User: How can a nanobody grip a helical surface where greasy side chains lie among polar groups that are costly to strip of water? That is the problem posed by this site on the Lambda recombination protein from Methanolobus sp.

The target sequence is: MNPIFLGRIEHGKLILDSPDRFRVLLSRYEGQPVEVVVRKKKSQRSILQNRAYFGIAVKILCLHTGFNREEMHDALKQKFASRVDEKTGLTIIESTADMDTVRFCQYYEDIQRWAIEFLGVYIPDPNEPPMFEL

The starting nanobody is: QVQLVESGGGLVQAGGSLRLSCAASGFTFSDYVPHWYRQAPGKEREWVAAIKRSTGIAHYADSVKGRFTISRDNAKNTVYLQMNSLKPEDTAVYYCNVLYVDLYLDVEQYWGQGTQVTVSS

Modelled complex:
């Protein structure tokens, strides 16, 4: 796996968390052309949050709606994790993998409220056991 | 006009069997996911079973798994619940429900009026 170096951008400058480790990498490639990729840090959601979302919420909803896993996930993102881009008028779908913990909890709660209100379906909190085998 | 009409309820001795039917009219039945629910006196309504519209794969609450079978007949616009090895705790009003959810998560569902099932000990 290629190593990932974490950091932040402050006032247009890249501030690395591990600058010495990065310098060691640079020395390996001395005199060679390289590619540099800077991208927004992906969310590091807990294994429990991923288990609850796909293993509980999506699965329960698939049982009730008849959607497969991919259809259910896409529809949920379209409804609860989308925005309209002001410049283009196009719908932008937020990646659930890029959500931080707070944003993911809000997303999960939106799904729980919708399921109760419109389907009458109870979706457990992430640490709550499901009512039946999934 | 949309209608769901349950039938087949009644009084049965423990260990016996009943077959519930839910006849649908006024909509495209094949587009909906049928469900059965039940409600015992003084208790909240409880989900019992569902059957997927496309694959025919059925799912059940743990309390009825192995004893109840949901099925559908799209040509007759009817969903069934075969209930075997009935227990007194299965006593409830059983409701038919059909559910449609589109890709935008807009929900359309209909409920029957219910049919009483009473299992004597």
């Amino acid at each position: 796996m290629n190593p990932i170096f974490l950091g932040r951008i402050e006032h247009g400058k890249l501030i690395l968390d591990s600058p010495d480790r990065f310098r060691v990498l640079l020395s390996r490639y001395e005199g060679q052309p390289v590619e540099v990729v800077v991208r927004k840090k992906k969310s590091q959601r807990s294994i429990l949050q991923n288990r609850a979302y796909f293993g509980i919420a999506v699965k329960i909803l698939c049982l009730h709606t008849g959607f497969n896993r991919e259809e259910m996930h896409d529809a949920l993102k379209q409804k609860f994790a989308s925005r309209v881009d002001e410049k283009t008028g196009l719908t932008i779908i937020e990646s659930t993998a890029d959500m931080d913990t707070v944003r993911f909890c809000q997303y999960y709660e939106d799904i729980q409220r919708w399921a109760i209100e419109f389907l009458g379906v109870y979706i457990p909190d992430p640490n709550e056991p499901p009512m039946f085998e999934l | 006009q949309v209608q769901l009409v349950e039938s087949g309820g009644g009084l049965v001795q423990a260990g016996g069997s009943l077959r519930l039917s839910c006849a649908a009219s006024g909509f495209t039945f094949s587009d909906y996911v049928p469900h059965w629910y039940r409600q015992a006196p003084g208790k909240e309504r409880e989900w019992v079973a569902a059957i997927k519209r496309s694959t025919g794969i059925a799912h059940y609450a743990d309390s009825v798994k192995g004893r109840f079978t949901i099925s559908r007949d799209n040509a007759k616009n009817t969903v069934y619940l075969q209930m075997n090895s009935l227990k007194p705790e299965d006593t409830a009003v059983y409701y038919c429900n059909v559910l449609y959810v589109d890709l935008y998560l807009d929900v359309e569902q209909y409920w029957g009026q219910g049919t009483q099932v009473t299992v004597s000990s």

Reply: It needs to cover the greasy parts closely while leaving polar groups with partners. The starting model places binder loop CDR3 against target Phe67, Leu76, Trp114, Phe118 and Leu119, with the other binding loops and some framework near target Leu63 and His64. All structures and binding outcomes here are predicted, not measured. Numbering runs sequentially along each chain, without an antibody scheme.

User: Imagine the starting binder with Val33→Ser/Val101→Trp. How does its affinity compare?

Reply: Predicted affinity is lower. Val33 in CDR1 only brushes target His64 and Thr65, while Val101 in CDR3 rests against target Thr65 and Trp114. The variant cannot be placed reliably. Tryptophan may be too bulky, but either swap could be responsible.

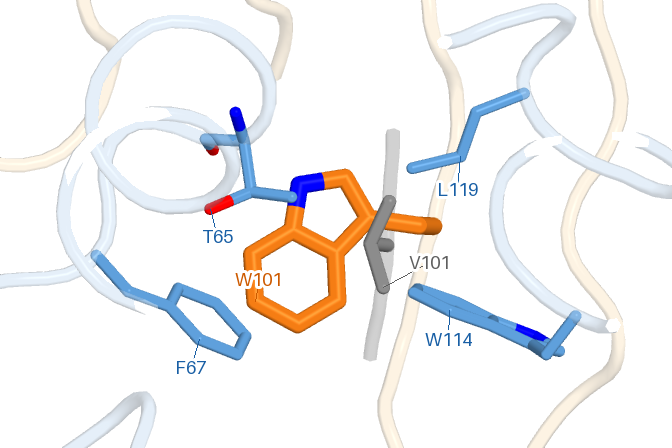
Val101→Trp overlaid on the earlier pose near target Thr65 and Trp114, with the old side chain gray, the new one orange and target residues blue. Here and below, any dashes link polar atoms that lie close in one sampled model; the description keeps to bonds found in a majority of the models.

User: What happens to binding with Leu105→Phe?

Reply: It is predicted to weaken. Leu105 in CDR3 nestles among target Ala75, Leu76, Lys79 and Trp114, and its backbone hydrogen-bonds to that tryptophan. Phenylalanine leaves the pose uncertain, suggesting that this hollow suits a branched chain better than a flat ring.

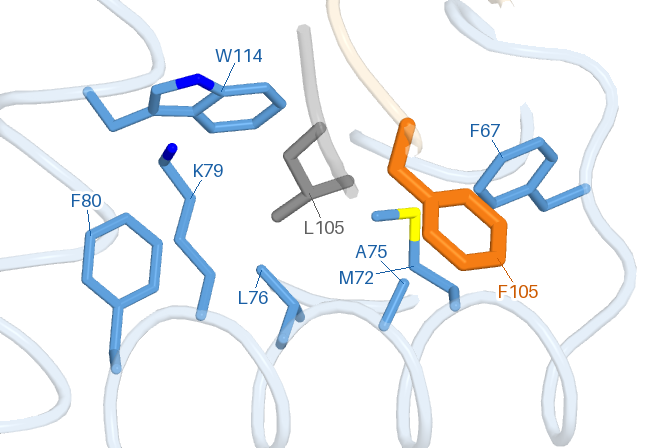
Leu105→Phe overlaid on the earlier pose near target Leu76, Lys79 and Trp114.

User: How does His35→Asn/Asp102→His affect the favourability of binding?

Reply: It goes down in the prediction. His35 in CDR1 lies against target His64 and hydrogen-bonds to its backbone; Asp102 in CDR3 grazes target Phe67. No dependable pose emerges. Asparagine can donate a hydrogen bond but lacks the ring, which may matter, though the swaps cannot be separated.

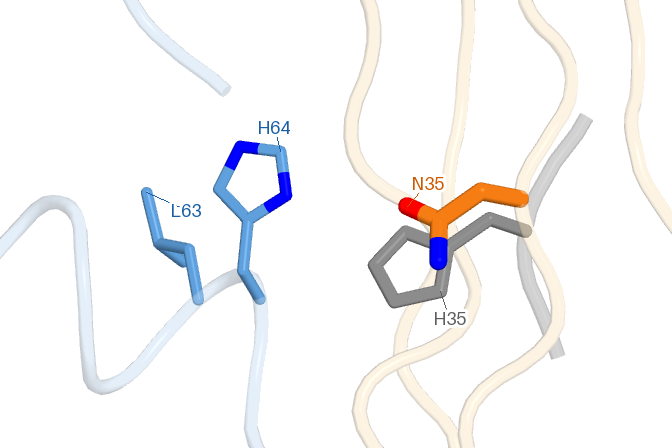
His35→Asn beside target Leu63 and His64.

User: Does Val101→Tyr/Leu103→Glu hurt or help?

Reply: It hurts predicted binding. Val101 contacts target Thr65 and Trp114, and its CDR3 neighbour Leu103 leans on target Phe67. The variant's placement is unresolved, so crowding by tyrosine and an unwelcome negative charge are both only possibilities.

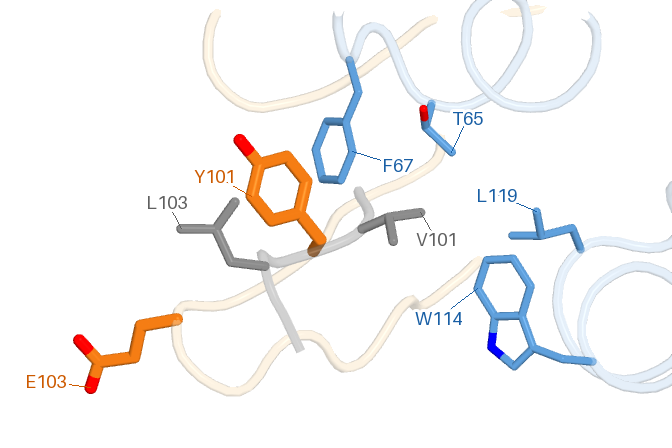
Val101→Tyr/Leu103→Glu overlaid on the earlier pose near target Thr65, Phe67 and Trp114.

User: Does Val107→His/Gln109→Asn bind more or less avidly?

Reply: Less avidly, the prediction says, and without a trustworthy pose. In CDR3, Val107 fits against target Trp114, Phe118 and Leu119, and Gln109 hydrogen-bonds to the backbone of that phenylalanine. Histidine brings polarity to a greasy patch, and the shorter asparagine may not reach its partner.

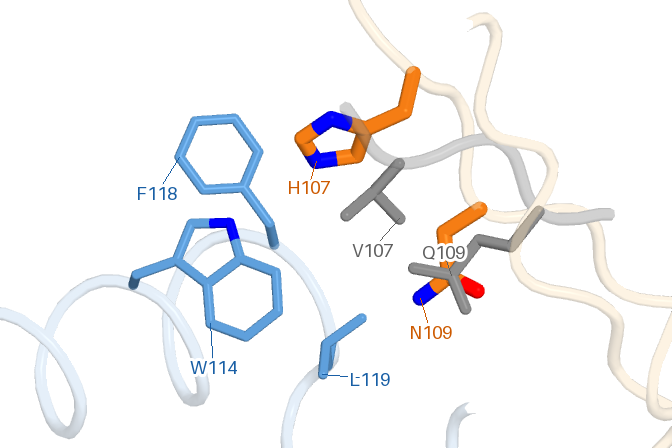
Val107→His/Gln109→Asn overlaid on the earlier pose near target Trp114, Phe118 and Leu119.

User: How would affinity compare with Leu99→Met/Leu103→Trp?

Reply: It is expected to be lower. Leu99 in CDR3 meets target Leu119, and Leu103 meets target Phe67. Both replacements are hydrophobic, yet the binder finds no clear placement, so greasiness alone seems insufficient.

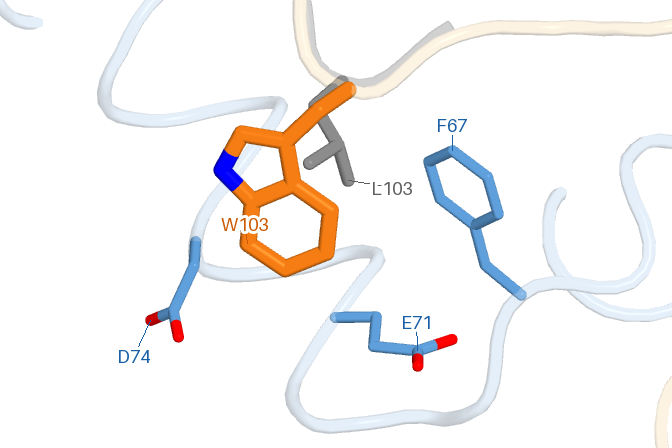
Leu103→Trp near target Phe67, Glu71 and Asp74.

User: What happens with Val107→Ile?

Reply: Modelled binding gets weaker. One extra carbon, where valine meets target Trp114, Phe118 and Leu119, leaves the pose in doubt. The fit there is probably sensitive to size. The starting binder remains the best design so far.

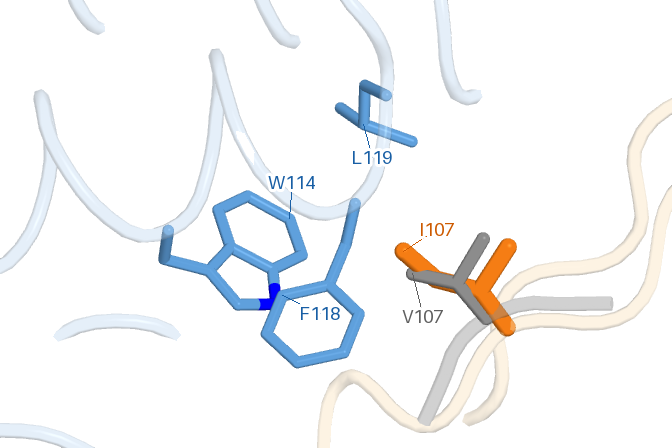
Val107→Ile beside target Trp114, Phe118 and Leu119.

User: How does Val101→Ser affect favourability?

Reply: The computed favourability falls, and the pose becomes unreliable. Serine is small and polar, so it probably cannot replace the nonpolar surface that valine offers target Thr65 and Trp114.

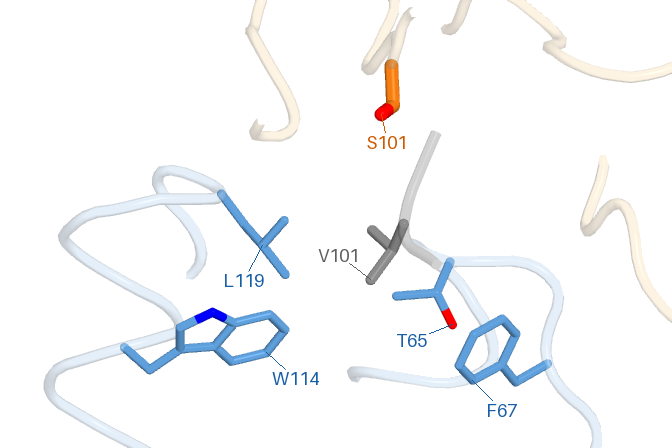
Val101→Ser overlaid on the earlier pose near target Thr65 and Trp114.

User: Does Ala50→Val/Lys52→His/Ile57→Thr hurt or help?

Reply: It helps greatly in the prediction. All three lie in CDR2. Val50 presses against target Leu63, which alanine only skimmed. His52 settles against target Gly66, where lysine had only glancing contact with it and target Cys62. Position 57 has no lasting contact either way.

Binder Val101 also gains target Phe67, while framework Trp47 and Asp62 lose target Phe132. A closer CDR2 fit plausibly explains the gain, though no swap is isolated. All three carry forward.

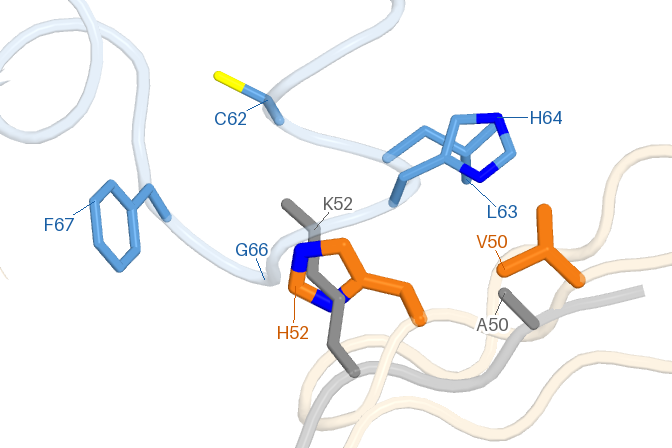
Lys52→His/Ala50→Val near target Cys62, Leu63 and Gly66.

User: Does Leu103→Lys/Tyr104→Arg bind more or less avidly than the best design so far?

Reply: More avidly, as modelled. Before and after, position 103 just grazes target Phe67 and Ala75, and position 104 target Lys79. Binder Leu99 gains contact with target His64, while Val50 loosens from target Leu63. Charged side chains may suit these peripheral CDR3 positions, but the contacts do not explain the gain. Both swaps are kept.

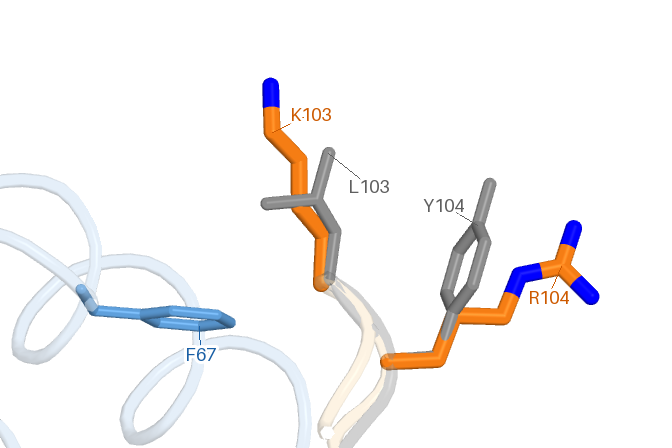
Leu103→Lys/Tyr104→Arg with target Phe67.

User: Imagine adding Pro34→Gly. How does affinity compare?

Reply: Predicted affinity is higher. Neither residue at this CDR1 position holds a target contact, but the surroundings shift. Binder His35 redirects its hydrogen bond with target His64 to the backbone, His52 gains one to the backbone of target Leu63, and Trp47 closes against that leucine. Binder Arg53 loses its hydrogen bond to the target Thr65 backbone, and Lys65 its salt bridge with target Glu133.

Replacing rigid proline with flexible glycine may let the neighbouring residues seat better. This becomes the best design so far.

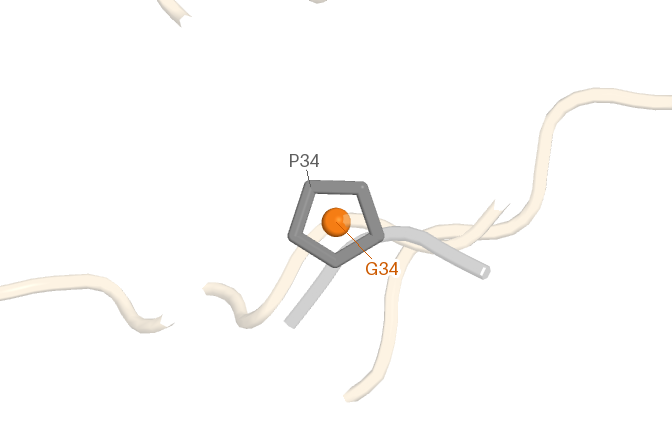
Pro34→Gly, with no target residue close enough to be drawn.

User: What happens with Val50→Gly/Leu99→Phe?

Reply: Predicted binding gets much weaker. Val50 lies against target Leu63 in the best design so far; glycine gives up that contact, and binder Trp47 loses it too. Phe99 keeps leucine's contacts with target Thr65 and Leu119 and adds His64. Uncovering target Leu63 may be the cost, though the larger ring could also disturb the fit.

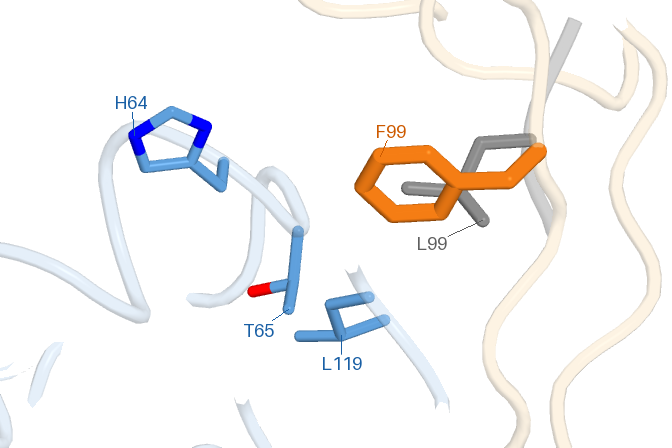
Leu99→Phe near target His64, Thr65 and Leu119.

User: How does Val50→Ala/Lys103→Arg affect favourability?

Reply: It is roughly unchanged in the prediction. Ala50 only brushes target Leu63, while Arg103 trades lysine's faint contacts for a salt bridge with target Glu71. A loss and a gain may cancel, or both may be small. Neither swap is kept.

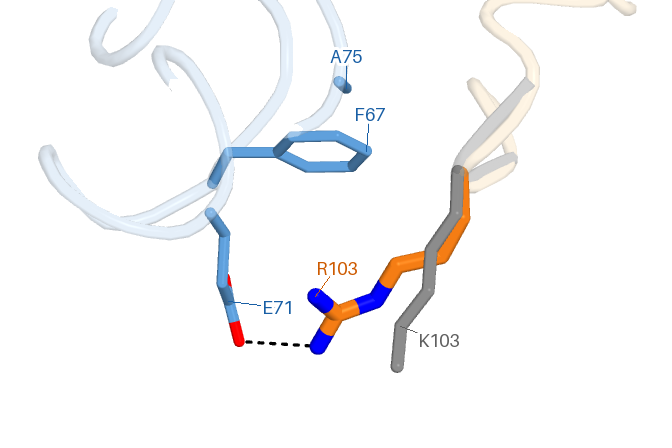
Lys103→Arg near target Phe67, Glu71 and Ala75.

User: Does Arg104→Glu/Leu105→Tyr hurt or help?

Reply: It hurts predicted binding badly, leaving no credible pose. Arg104 only skims target Lys79, whereas Leu105 fills the hollow by target Leu76 and Trp114. The earlier phenylalanine result makes the tyrosine ring a likely problem, but the charge reversal may contribute.

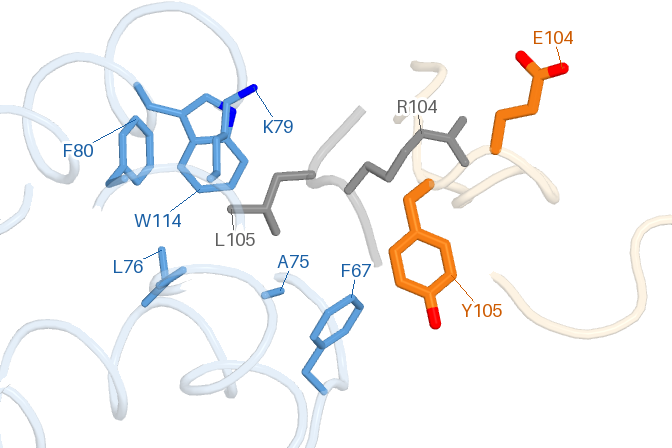
Leu105→Tyr/Arg104→Glu overlaid on the earlier pose near target Leu76, Lys79 and Trp114.

User: Does His59→Ile/Val107→Ile/Gln109→Trp bind more or less avidly?

Reply: Far less avidly, by prediction. Ile59 in CDR2 still meets target Leu63, and Ile107 keeps valine's partners. Trp109 lies against target Phe118 and Leu119 but forfeits glutamine's backbone hydrogen bond.

Binder Leu105 loses its hydrogen bond to target Trp114 while reaching target Met72. His52 shifts its hydrogen bond from target Leu63 to Gly66, and Trp47 loses that leucine. The added bulk seems to unseat the interface.

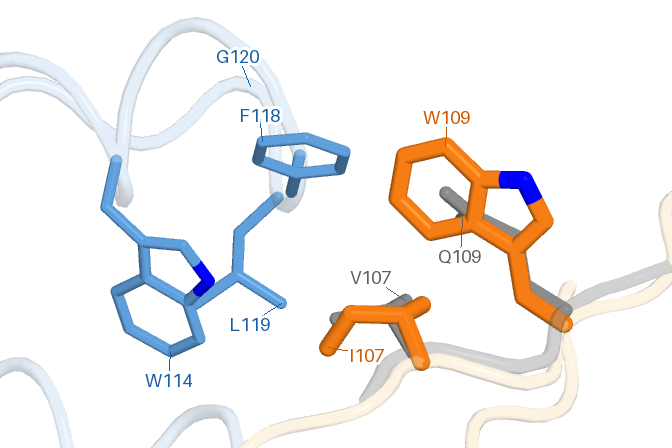
Val107→Ile/Gln109→Trp near target Trp114, Phe118 and Leu119.

User: How would affinity compare with Val101→Ser/Lys103→Arg?

Reply: It is computed to be lower. Valine covers target Thr65 and Phe67, but serine only grazes the latter. Arg103 again pairs with target Glu71, Leu105 gains target Met72, and Val107 loses target Phe118. Serine is the likelier cause, since it also lowers predicted binding on its own.

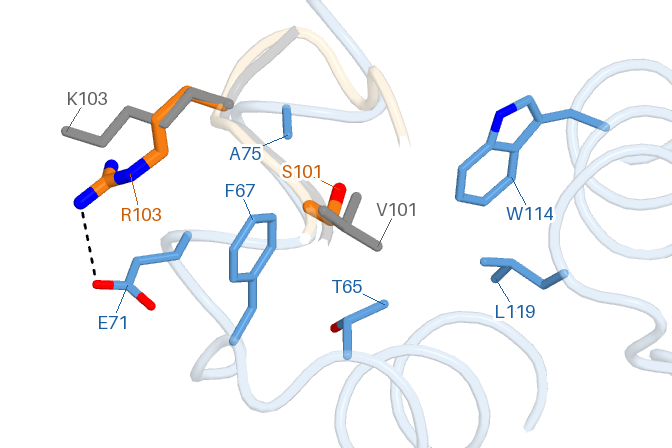
Val101→Ser/Lys103→Arg near target Thr65, Phe67 and Glu71.

User: What happens with His52→Phe/Val101→Met?

Reply: Binding is predicted to weaken. Phe52 touches target Leu63 and Gly66 but cannot make histidine's hydrogen bond. Met101 keeps valine's partners and adds target Met72 and Trp114, while binder Val107 loses that tryptophan. The broader contact apparently does not repay the lost bond or the shifted packing.

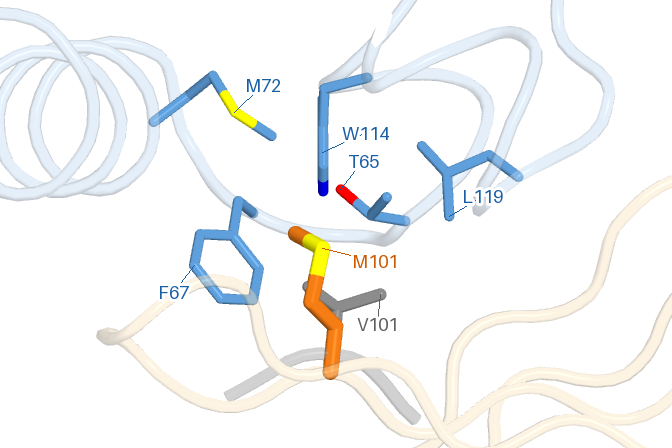
Val101→Met near target Thr65, Phe67, Met72 and Trp114.

User: How does His52→Lys/Arg104→Lys affect favourability?

Reply: It drops sharply in the prediction. Lys52 still meets target Gly66 but lacks the hydrogen bond to the target Leu63 backbone. Position 104 stays marginal to target Lys79, and Leu105 gains target Met72. Losing histidine is the more plausible cause, though it is not tested alone.

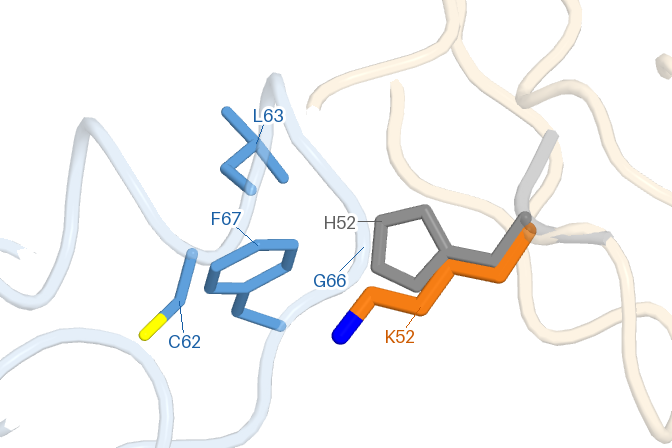
His52→Lys near target Cys62, Leu63 and Gly66.

User: Which design comes out best overall?

Reply: The one carrying Pro34→Gly/Ala50→Val/Lys52→His/Ile57→Thr/Leu103→Lys/Tyr104→Arg. It is predicted to bind far better than the start, with a confidently modelled interface.

Its sequence is: QVQLVESGGGLVQAGGSLRLSCAASGFTFSDYVGHWYRQAPGKEREWVAVIHRSTGTAHYADSVKGRFTISRDNAKNTVYLQMNSLKPEDTAVYYCNVLYVDKRLDVEQYWGQGTQVTVSS

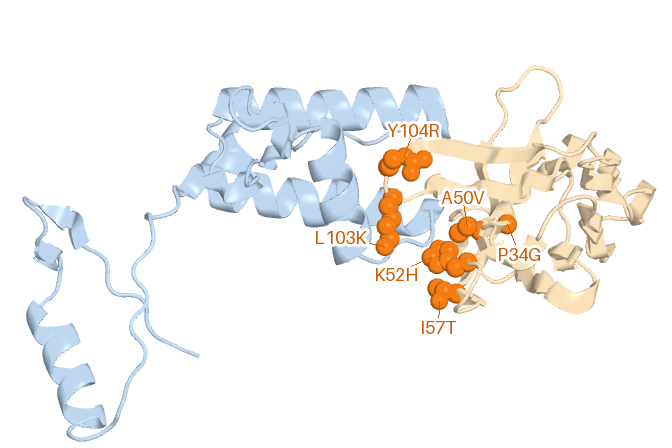
The final complex, with the target pale blue, the binder pale orange and side chains that differ from the start as orange spheres.

User: What does this target want from a binder?

Reply: The predictions favor compact, branched hydrophobic residues in CDR3: Leu99 against target Thr65 and Leu119, Val101 against target Thr65 and Phe67, Leu105 in the hollow by target Leu76 and Trp114, and Val107 against target Trp114, Phe118 and Leu119. Binder Trp47, Val50 and His59 surround target Leu63.

They also favor side chains that hydrogen-bond to the target backbone: binder His35 to His64, His52 to Leu63 and Gln109 to Phe118. Glycine suits binder position 34 better than proline, and positions 103 and 104 accommodate positive charge.

The predictions argue against rings at binder position 105, extra bulk at 107, serine at 101, and probably larger residues at 101 or trading those hydrogen bonds for greasy contact. Many of these swaps come in combination, so the clearest evidence is for Gly34, Val101, Leu105 and Val107.